Mutating a nanobody against a DUF4939 domain-containing protein

Target, a DUF4939 domain-containing protein from Elapidae (possibly one domain of it): NEGGGRVSKLALPPAPPVRKSPVSMPEKFSGQMDKFPAFMGQCQLFISLRPEDFPTDRSKVGFMISLLTGQAANSATPLLVQDSPLLNHFQGFLQQMRVIWLHSESFWIKS

Starting nanobody, with residues numbered sequentially along the chain: EVQLVESGGGVVQPGGSLRLSCVASRIISNLDFMAWYRQTPGNQRDWLATILLGDITIYADSVKGRFTVSRDNAKNTVYLQMNSLRPEDTALYYCRDIERGYWGQGTLVTVSS

Computed backbone of the complex, before any changes:
């Protein structure tokens, strides 16, 4: 059904599954750093499997921002309010997320 | 079985307005990731607009400023408000559930004098 809907009695499958594997819809991200790599991977996989639903970088960035909650959502709010150019630059947005949530040694004081 | 039903299409003069509705069946538990497309004969479906969680909206350049997507969760409905319609907006308009991959049946919009 990628952009070219198919209508046929041969295509009358069982009811769609109510729940899907982790590959279907990414889980929301609240800022727990140990969950960040899974969030990033799930988002990128979901986007790559549905290119027709993500025709622009803005749609990809918007999708990821819509899945942020709590502390993570707070980090993204200024981008939306200011309509930052980063909203239109998917790879730049990913890099900013990595800086904030991946390998953030600035949050730790070594004992 | 039909999970998305579009309505509100019709014939309208250039410069006119229409509001399309997409009513989702109760098997669809949320309208968090929805989109509108259109198709002319012999062409692929063209993306128009997407509405995401938190009412984040994104529009194709061809419709930005003229079309507005919105949602009413209480009515399980997504809308496409189309203003300043042009003859080139004549098409079959489809609703899409991005999360589940469903398409509606389409509603025809004809813009002609």
């Amino acid at each position: 059904n990628e952009g070219g809907g198919r209508v046929s009695k041969l295509a009358l499958p069982p009811a769609p599954p109510v729940r899907k594997s982790p590959v279907s819809m990414p889980e929301k991200f609240s800022g727990q750093m140990d969950k960040f790599p899974a969030f990033m991977g799930q988002c990128q996989l979901f986007i790559s499997l549905r290119p027709e639903d993500f025709p622009t970088d803005r749609s990809k960035v918007g999708f990821m921002i819509s899945l942020l909650t709590g502390q993570a959502a707070n980090s993204a709010t200024p981008l939306l309010v200011q309509d930052s150019p980063l909203l239109n630059h998917f790879q730049g947005f990913l890099q900013q997320m990595r800086v904030i949530w991946l390998h953030s040694e600035s949050f730790w004081i070594k004992s | 079985e039909v999970q998305l039903v579009e309505s509100g299409g019709g014939v309208v003069q250039p410069g006119g307005s229409l509001r399309l509705s997409c009513v989702a069946s109760r098997i669809i538990s949320n309208l968090d990731f929805m989109a509108w497309y259109r198709q002319t004969p012999g062409n692929q479906r063209d993306w128009l607009a997407t509405i995401l969680l938190g009412d984040i909206t994104i529009y194709a350049d061809s419709v930005k400023g003229r079309f507005t997507v919105s949602r009413d969760n209480a009515k399980n409905t997504v809308y496409l408000q189309m203003n300043s319609l042009r003859p080139e907006d004549t098409a079959l308009y489809y609703c899409r559930d991005i999360e589940r991959g469903y398409w509606g049946q389409g509603t025809l919009v004809t813009v002609s004098s």

None of these binders was made or tested, so every structure and binding effect here is a computed prediction.

Trial 1. I58V was flagged as probably tighter in predicted binding than the starting design, and it became the running best. In the binder's CDR2, Ile58 had rested against Arg58 and Ser59 on a target helix, and valine, one carbon smaller, kept both contacts. The binder shifted, and its Arg96 gained packing against target Asp53. The benefit may therefore have come from how the whole binder settled.

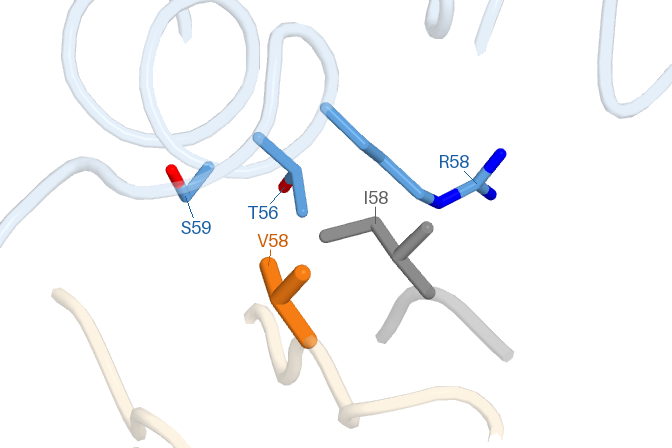
I58V beside target Thr56, Arg58 and Ser59, with the old side chain in gray, the new one in orange and target residues in blue. Dashes in these pictures mark polar contacts in a single prediction; the discussion ignores those that don't recur across predictions.

Trial 2. The predicted interface for L52V was likely far worse than that of the running best, and the mutation was dropped. Leu52, in the binder's CDR2, had lain against Gly62 of the same target helix. With valine, the binder could not be placed reliably. Glycine has no side chain to meet a partner halfway, so the shorter valine may have been unable to reach the helix.

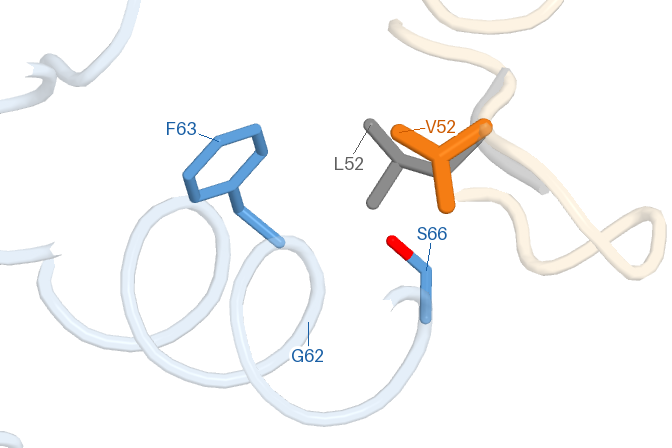
L52V laid onto the earlier design's pose, near target Gly62, Phe63 and Ser66.

Trial 3. Introduced into the running best, L52W and R96K produced a predicted gain in binding, and both were carried forward. The binder moved, and its Trp52 covered target Phe54 and Phe63 as well as Gly62, while hydrogen bonding to the backbone of target Ser59. In CDR3, Lys96 preserved arginine's salt bridges to target Glu52 and Asp53, though not its packing on Asp53. The indole, with its broad face and NH donor, seemed the likelier source of the gain, but this trial did not separate the mutations.

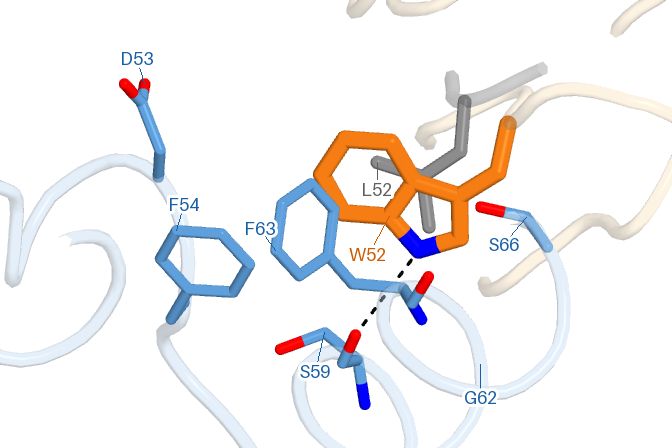
L52W among target Asp53, Phe54, Ser59, Gly62, Phe63 and Ser66.

Trial 4. Upon F33N, the complex was predicted to form much less readily, so the running best stood. Phe33, in the binder's CDR1, had sat against a hydrophobic patch made of target Met25, Phe63 and Leu67. Asparagine only grazed Met25, and the binder's framework Tyr37 lost its hydrogen bond to target Asp53. A small polar amide was apparently a poor substitute for a phenyl ring on this greasy surface.

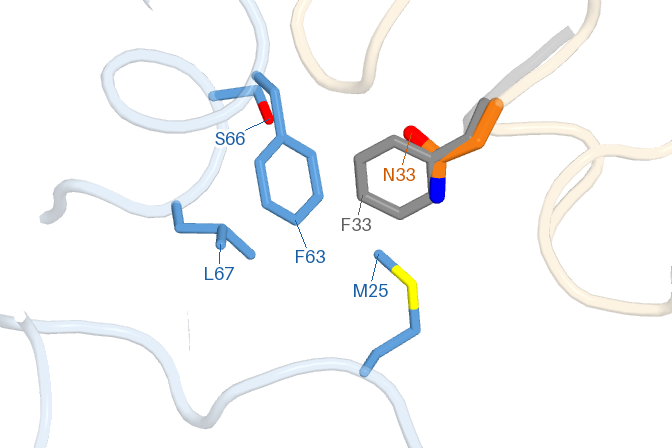
F33N with target Met25, Phe63, Ser66 and Leu67.

Trial 5. F33D with G101T was flagged as probably looser in predicted binding than the running best, and neither was kept. Binder Asp33 gave up the ring's packing for a faint touch on target Met25, the pose changed, and the bond from binder Tyr37 to target Asp53 vanished again. In CDR3, Gly101 had skimmed target Lys20, while threonine also brushed Arg19, Ser21 and Arg50 without packing firmly. The loss plausibly came from putting a charge beside the hydrophobic patch, though threonine's share was unknown.

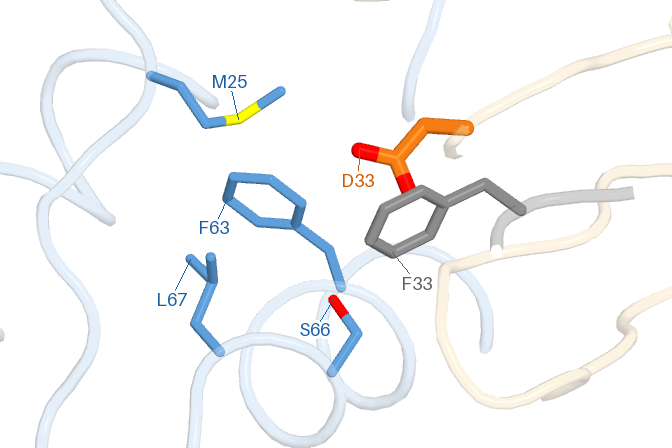
F33D near target Met25, Phe63, Ser66 and Leu67.

Trial 6. For F33V, the modelled interface was likely much poorer than that of the running best, and phenylalanine stayed. No dependable binding arrangement emerged once the binder's ring was taken away from target Met25, Phe63 and Leu67. Valine is nonpolar, so hydrophobicity alone seemed insufficient here. The patch probably also needed phenylalanine's reach and flat face.

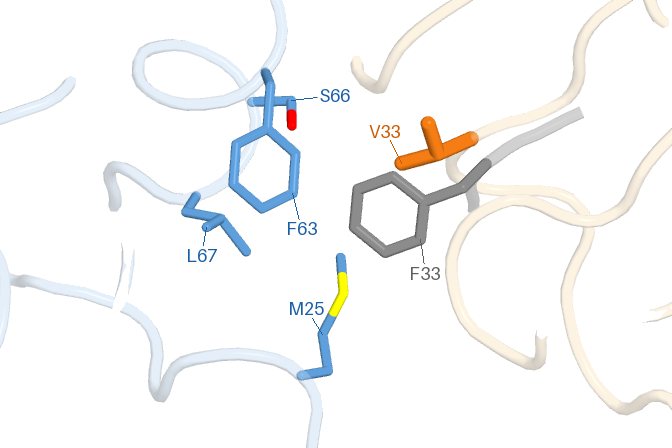
F33V alongside target Met25, Phe63, Ser66 and Leu67.

Trial 7. Placed in the running best, L53H and I98H produced a large predicted loss in binding and were discarded. The binder's CDR2 Leu53 had leaned on target Ser66. Its CDR3 Ile98 had packed against target Phe46 and Asp53, with a hydrogen bond from its backbone to target Arg50. The variant's position on the target was uncertain. Polar imidazoles may have replaced the aliphatic packing poorly at either site or both.

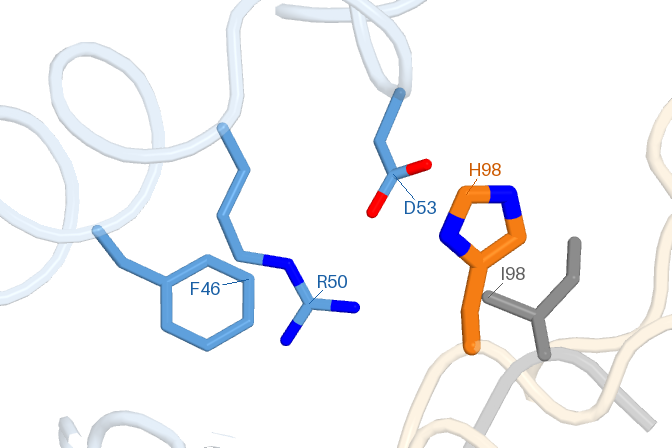
I98H with target Phe46, Arg50 and Asp53.

Trial 8. Upon F33Y and E99Y, the complex was expected to form far less readily than with the running best, which was retained. Binder Phe33 and Glu99, the latter in CDR3, had both contacted target Met25, and the double mutant found no convincing fit. Tyrosine kept the ring at position 33 but added a hydroxyl that the hydrophobic patch may not have accommodated. The extra bulk or lost charge at position 99 could equally have been responsible.

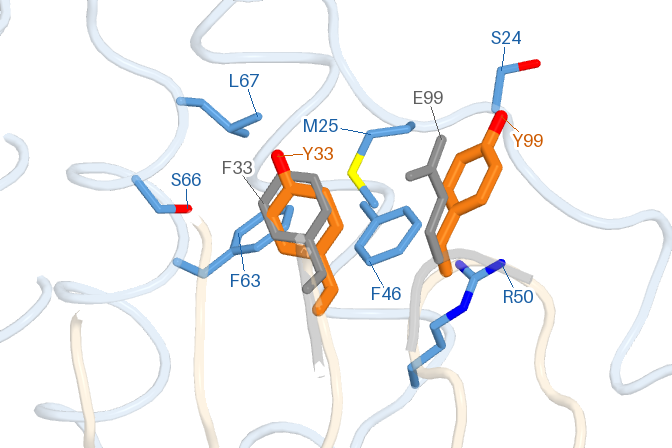
F33Y and E99Y amid target residues including Met25, Phe46, Arg50, Phe63 and Leu67.

Trial 9. I98R with E99D was flagged as probably far looser in modelled binding than the running best and was set aside. These CDR3 neighbours had supplied packing, Ile98 on target Phe46 and Asp53 and Glu99 on target Met25. The variant could not be positioned well enough to read new contacts. Arginine might have paired with target Asp53, but it also brought a positive charge toward target Arg50, while the shorter aspartate may have fallen short of Met25.

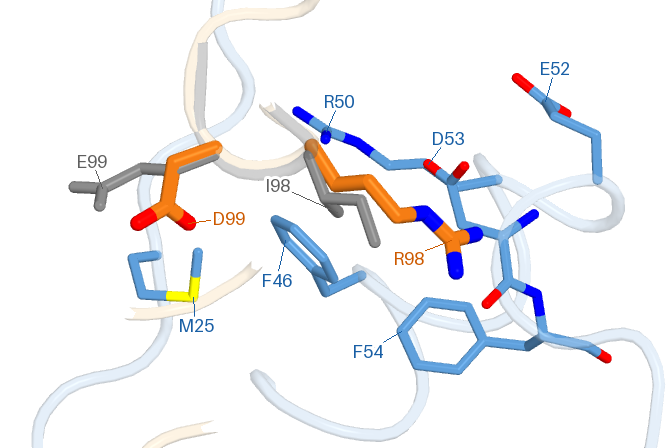
I98R and E99D laid onto the earlier design's pose, near target Met25, Phe46, Arg50, Glu52, Asp53 and Phe54.

Trial 10. With I98N and E99D, the computed interface was likely far worse than that of the running best, and the pair was rejected. The binder again lacked a trustworthy placement. Asparagine is neutral, so a positive charge at binder position 98 was not required for such a loss. Removing isoleucine's nonpolar contact with target Phe46 could have explained both trials, but so could the shared E99D mutation beside target Met25.

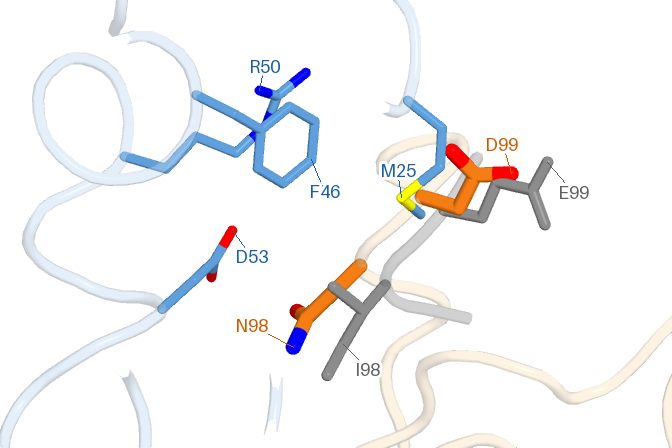
I98N and E99D beside target Met25, Phe46, Arg50 and Asp53.

Trial 11. Introduced into the running best, F33V and E99W caused a steep fall in predicted binding and were not carried forward. Both altered binder residues had rested on target Met25, and no clear bound arrangement remained. F33V had already done badly alone, so this trial showed only that a large aromatic at position 99 did not rescue it.

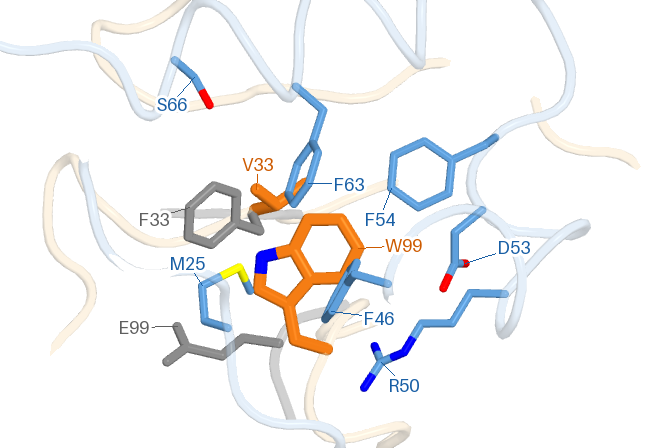
F33V and E99W laid onto the earlier design's pose, with target residues including Met25, Phe46, Arg50 and Phe63.

Trial 12. Upon L53S and I56W, the complex was predicted to form much less readily, leaving the running best unchanged. In CDR2, serine kept only a trace of leucine's contact with target Ser66. Binder Ile56 had lain across target Gly62, Ile65 and Ser66, whereas tryptophan held on to Ile65 alone of these and reached target Leu80. The binder shifted, and its Trp52 lost the hydrogen bond to the backbone of target Ser59. The new contact seemingly could not repay a poorer fit along the helix.

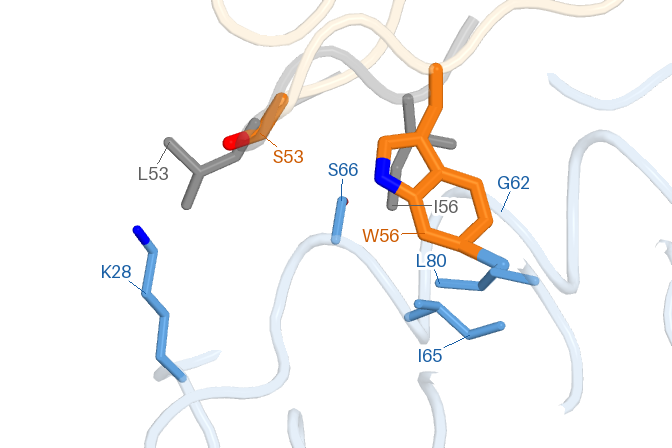
L53S and I56W with target Lys28, Gly62, Ile65, Ser66 and Leu80.

Trial 13. V58T with K96R was flagged as probably much looser in predicted binding than the running best, and both were dropped. Binder Val58 had packed against target Arg58 and Ser59, and binder Lys96 had paired with target Glu52 and Asp53. Although both mutations looked conservative, the variant had no reliable pose. Arginine had made those salt bridges in earlier designs, which cast suspicion on threonine's polar hydroxyl, but arginine may also have suited the Trp52 design less well.

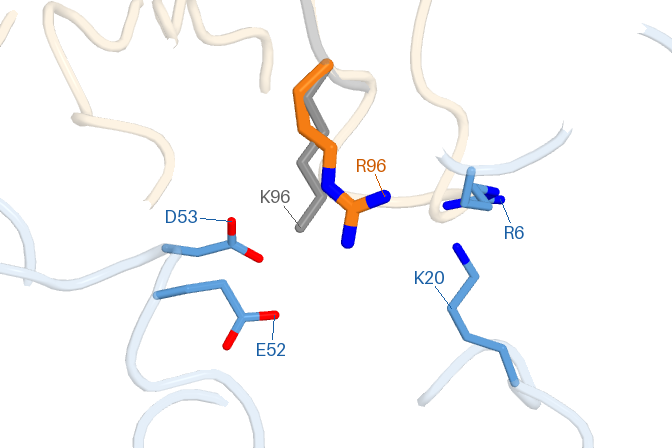
K96R laid onto the earlier design's pose, near target Arg6, Lys20, Glu52 and Asp53.

Trial 14. The predicted interface for L53N with I98R was likely far inferior to that of the running best, so neither was adopted. Binder Leu53, on target Ser66, and binder Ile98, on target Phe46 and Asp53, both gave way to polar residues, and the binding geometry became uncertain. As with the histidines, this suggested that at least one of the sites preferred an aliphatic side chain.

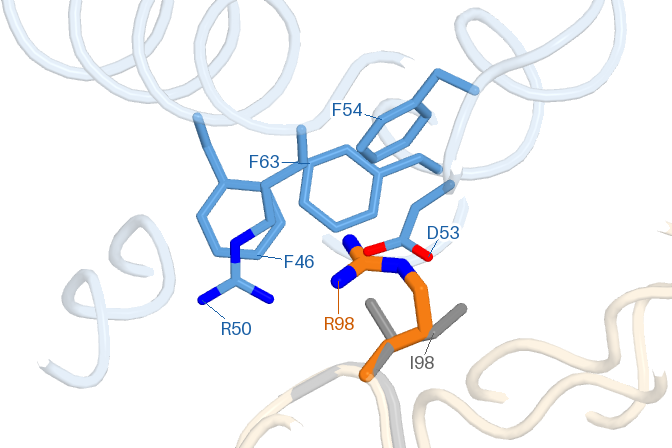
I98R laid onto the earlier design's pose, among target Phe46, Arg50, Asp53, Phe54 and Phe63.

Trial 15. Added to the running best, S29T and V58I produced a predicted gain in binding, and both were kept. Neither serine nor threonine at CDR1 position 29 made a steady target contact, and the restored binder Ile58 met target Arg58 and Ser59 as valine had. The binder resettled, its framework Trp47 gaining target Thr56 while its Phe33 let go of target Leu67. Since valine had been preferred in the first trial, either the surroundings had changed that preference or Thr29 helped indirectly. The contacts did not settle which.

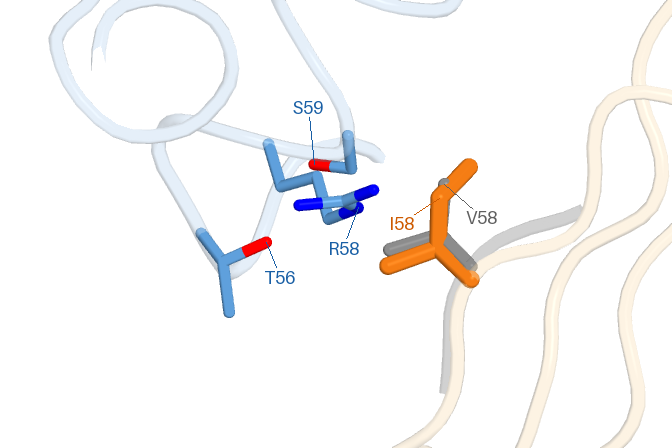
V58I next to target Thr56, Arg58 and Ser59.

Trial 16. Upon W52L, the modelled complex formed far less readily than with the running best, and tryptophan stayed. Binder Leu52 touched target Gly62, Phe63 and Ser66, but lacked tryptophan's contact with Phe54 and its hydrogen bond to the Ser59 backbone. Binder Trp47 also lost target Thr56. This single reversal showed what the third trial could not: Trp52 itself mattered, at least in this background.

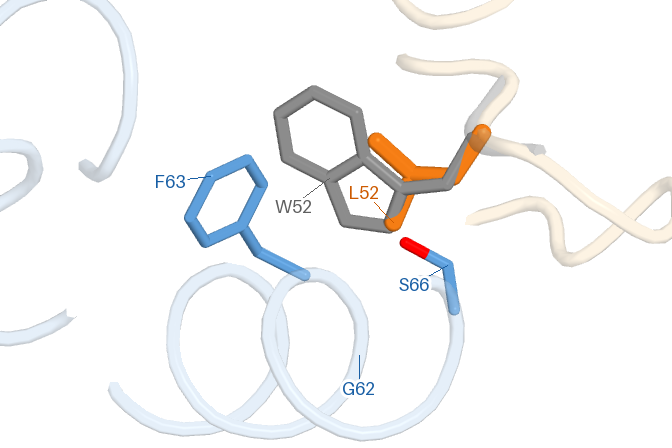
W52L with the old binder laid onto the new pose, beside target Gly62, Phe63 and Ser66.

Trial 17. W52F was flagged as probably far looser in computed binding than the running best and was discarded. Phenylalanine packed against target Ser59, Gly62, Phe63 and Ser66, but missed Phe54 and had no donor for the backbone hydrogen bond. As the binder moved, its Phe33 regained target Leu67 and its Trp103 met target Pro17, while its Trp47 left target Thr56. An aromatic ring was thus not enough, and the indole's size, its NH or both probably made the difference.

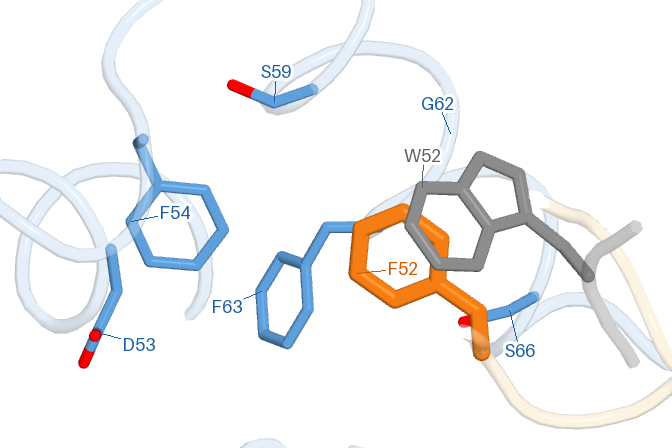
W52F among target Asp53, Phe54, Ser59, Gly62, Phe63 and Ser66.

Trial 18. For L53S with I98D, the modelled interface was likely much worse than that of the running best, which was kept. By then, binder Leu53 only brushed target Lys28 and Ser66, while binder Ile98 still pressed on target Asp53. The variant could not be placed with confidence. Repulsion between the new aspartate and target Asp53 was a reasonable explanation, although a cost from L53S could not be excluded.

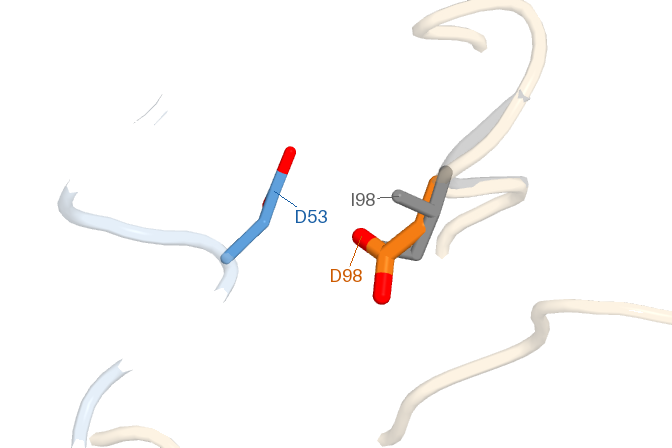
I98D laid onto the earlier design's pose, next to target Asp53.

Trial 19. Introduced into the running best, W52N and G101W produced a large predicted loss in binding and were rejected. Binder Asn52 merely skimmed target Gly62, Phe63 and Ser66, losing the indole's packing and hydrogen bond. Binder Trp101 reached target Ser21 and Arg50, where glycine had made no steady contact. In the shifted pose, binder Trp47 lost target Thr56, and binder Lys64 came near the like-charged target Arg58. Any benefit from the new CDR3 packing was apparently outweighed.

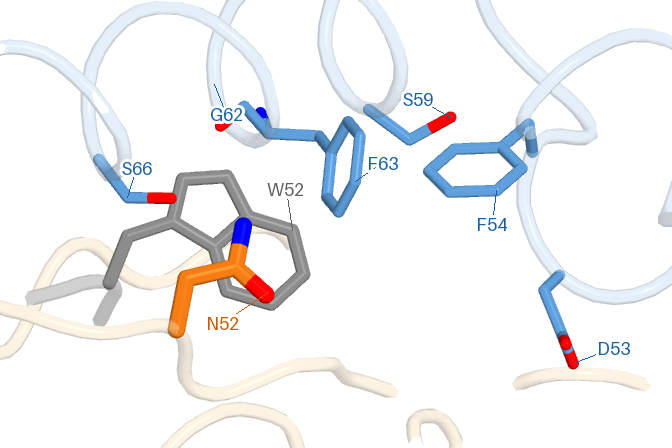
W52N with target Asp53, Phe54, Ser59, Gly62, Phe63 and Ser66.

The best design overall came from trial 15 and was predicted to bind far better than the start, with a confidently modelled interface. It carried S29T, L52W and R96K, position 58 having returned to isoleucine.

Final nanobody: EVQLVESGGGVVQPGGSLRLSCVASRIITNLDFMAWYRQTPGNQRDWLATIWLGDITIYADSVKGRFTVSRDNAKNTVYLQMNSLRPEDTALYYCKDIERGYWGQGTLVTVSS

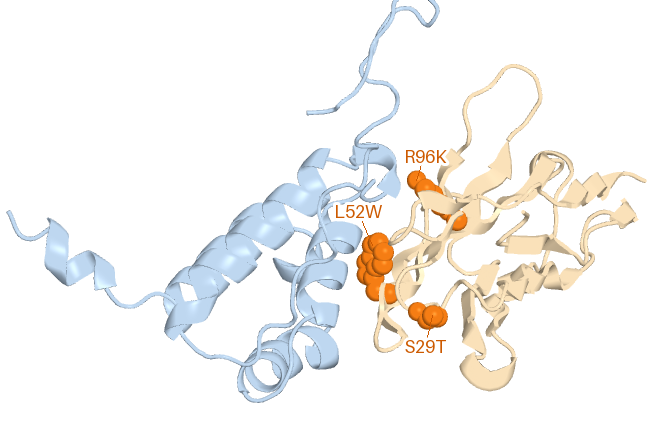
The whole final complex, with the target in pale blue, the binder in pale orange and side chains that differ from the start as orange spheres.

Against this target, the predictions favored a binder anchored by two aromatic residues. Position 52 needed tryptophan, which spanned target Phe54, Gly62 and Phe63 and hydrogen bonded to the Ser59 backbone. Position 33 needed phenylalanine against target Met25 and Phe63. Single mutations supported both preferences.

Around these anchors, the favored design held aliphatic side chains: Ile56 and Ile58 along the target helix from Arg58 to Ser66, with valine also workable at binder position 58, and Ile98 against target Asp53. The target's acidic Glu52 and Asp53 were met by the positive charge of binder Lys96 and by hydrogen bonds from binder Tyr37. Binder Trp47 covered target Pro55 and Thr56, and binder Glu99 rested on target Met25. Tyr37 and Trp47 were never varied, so their roles were inferred from contacts alone.

The predictions most clearly disfavored smaller side chains, polar or not, at binder positions 33 and 52. They also went against designs with polar replacements at 53, 58 or 98, tryptophan at 56, tyrosine at 33, or any tested replacement of Glu99 or Gly101, although those mutations came only in pairs. New contacts at the edge of the site never made up for a disturbed anchor.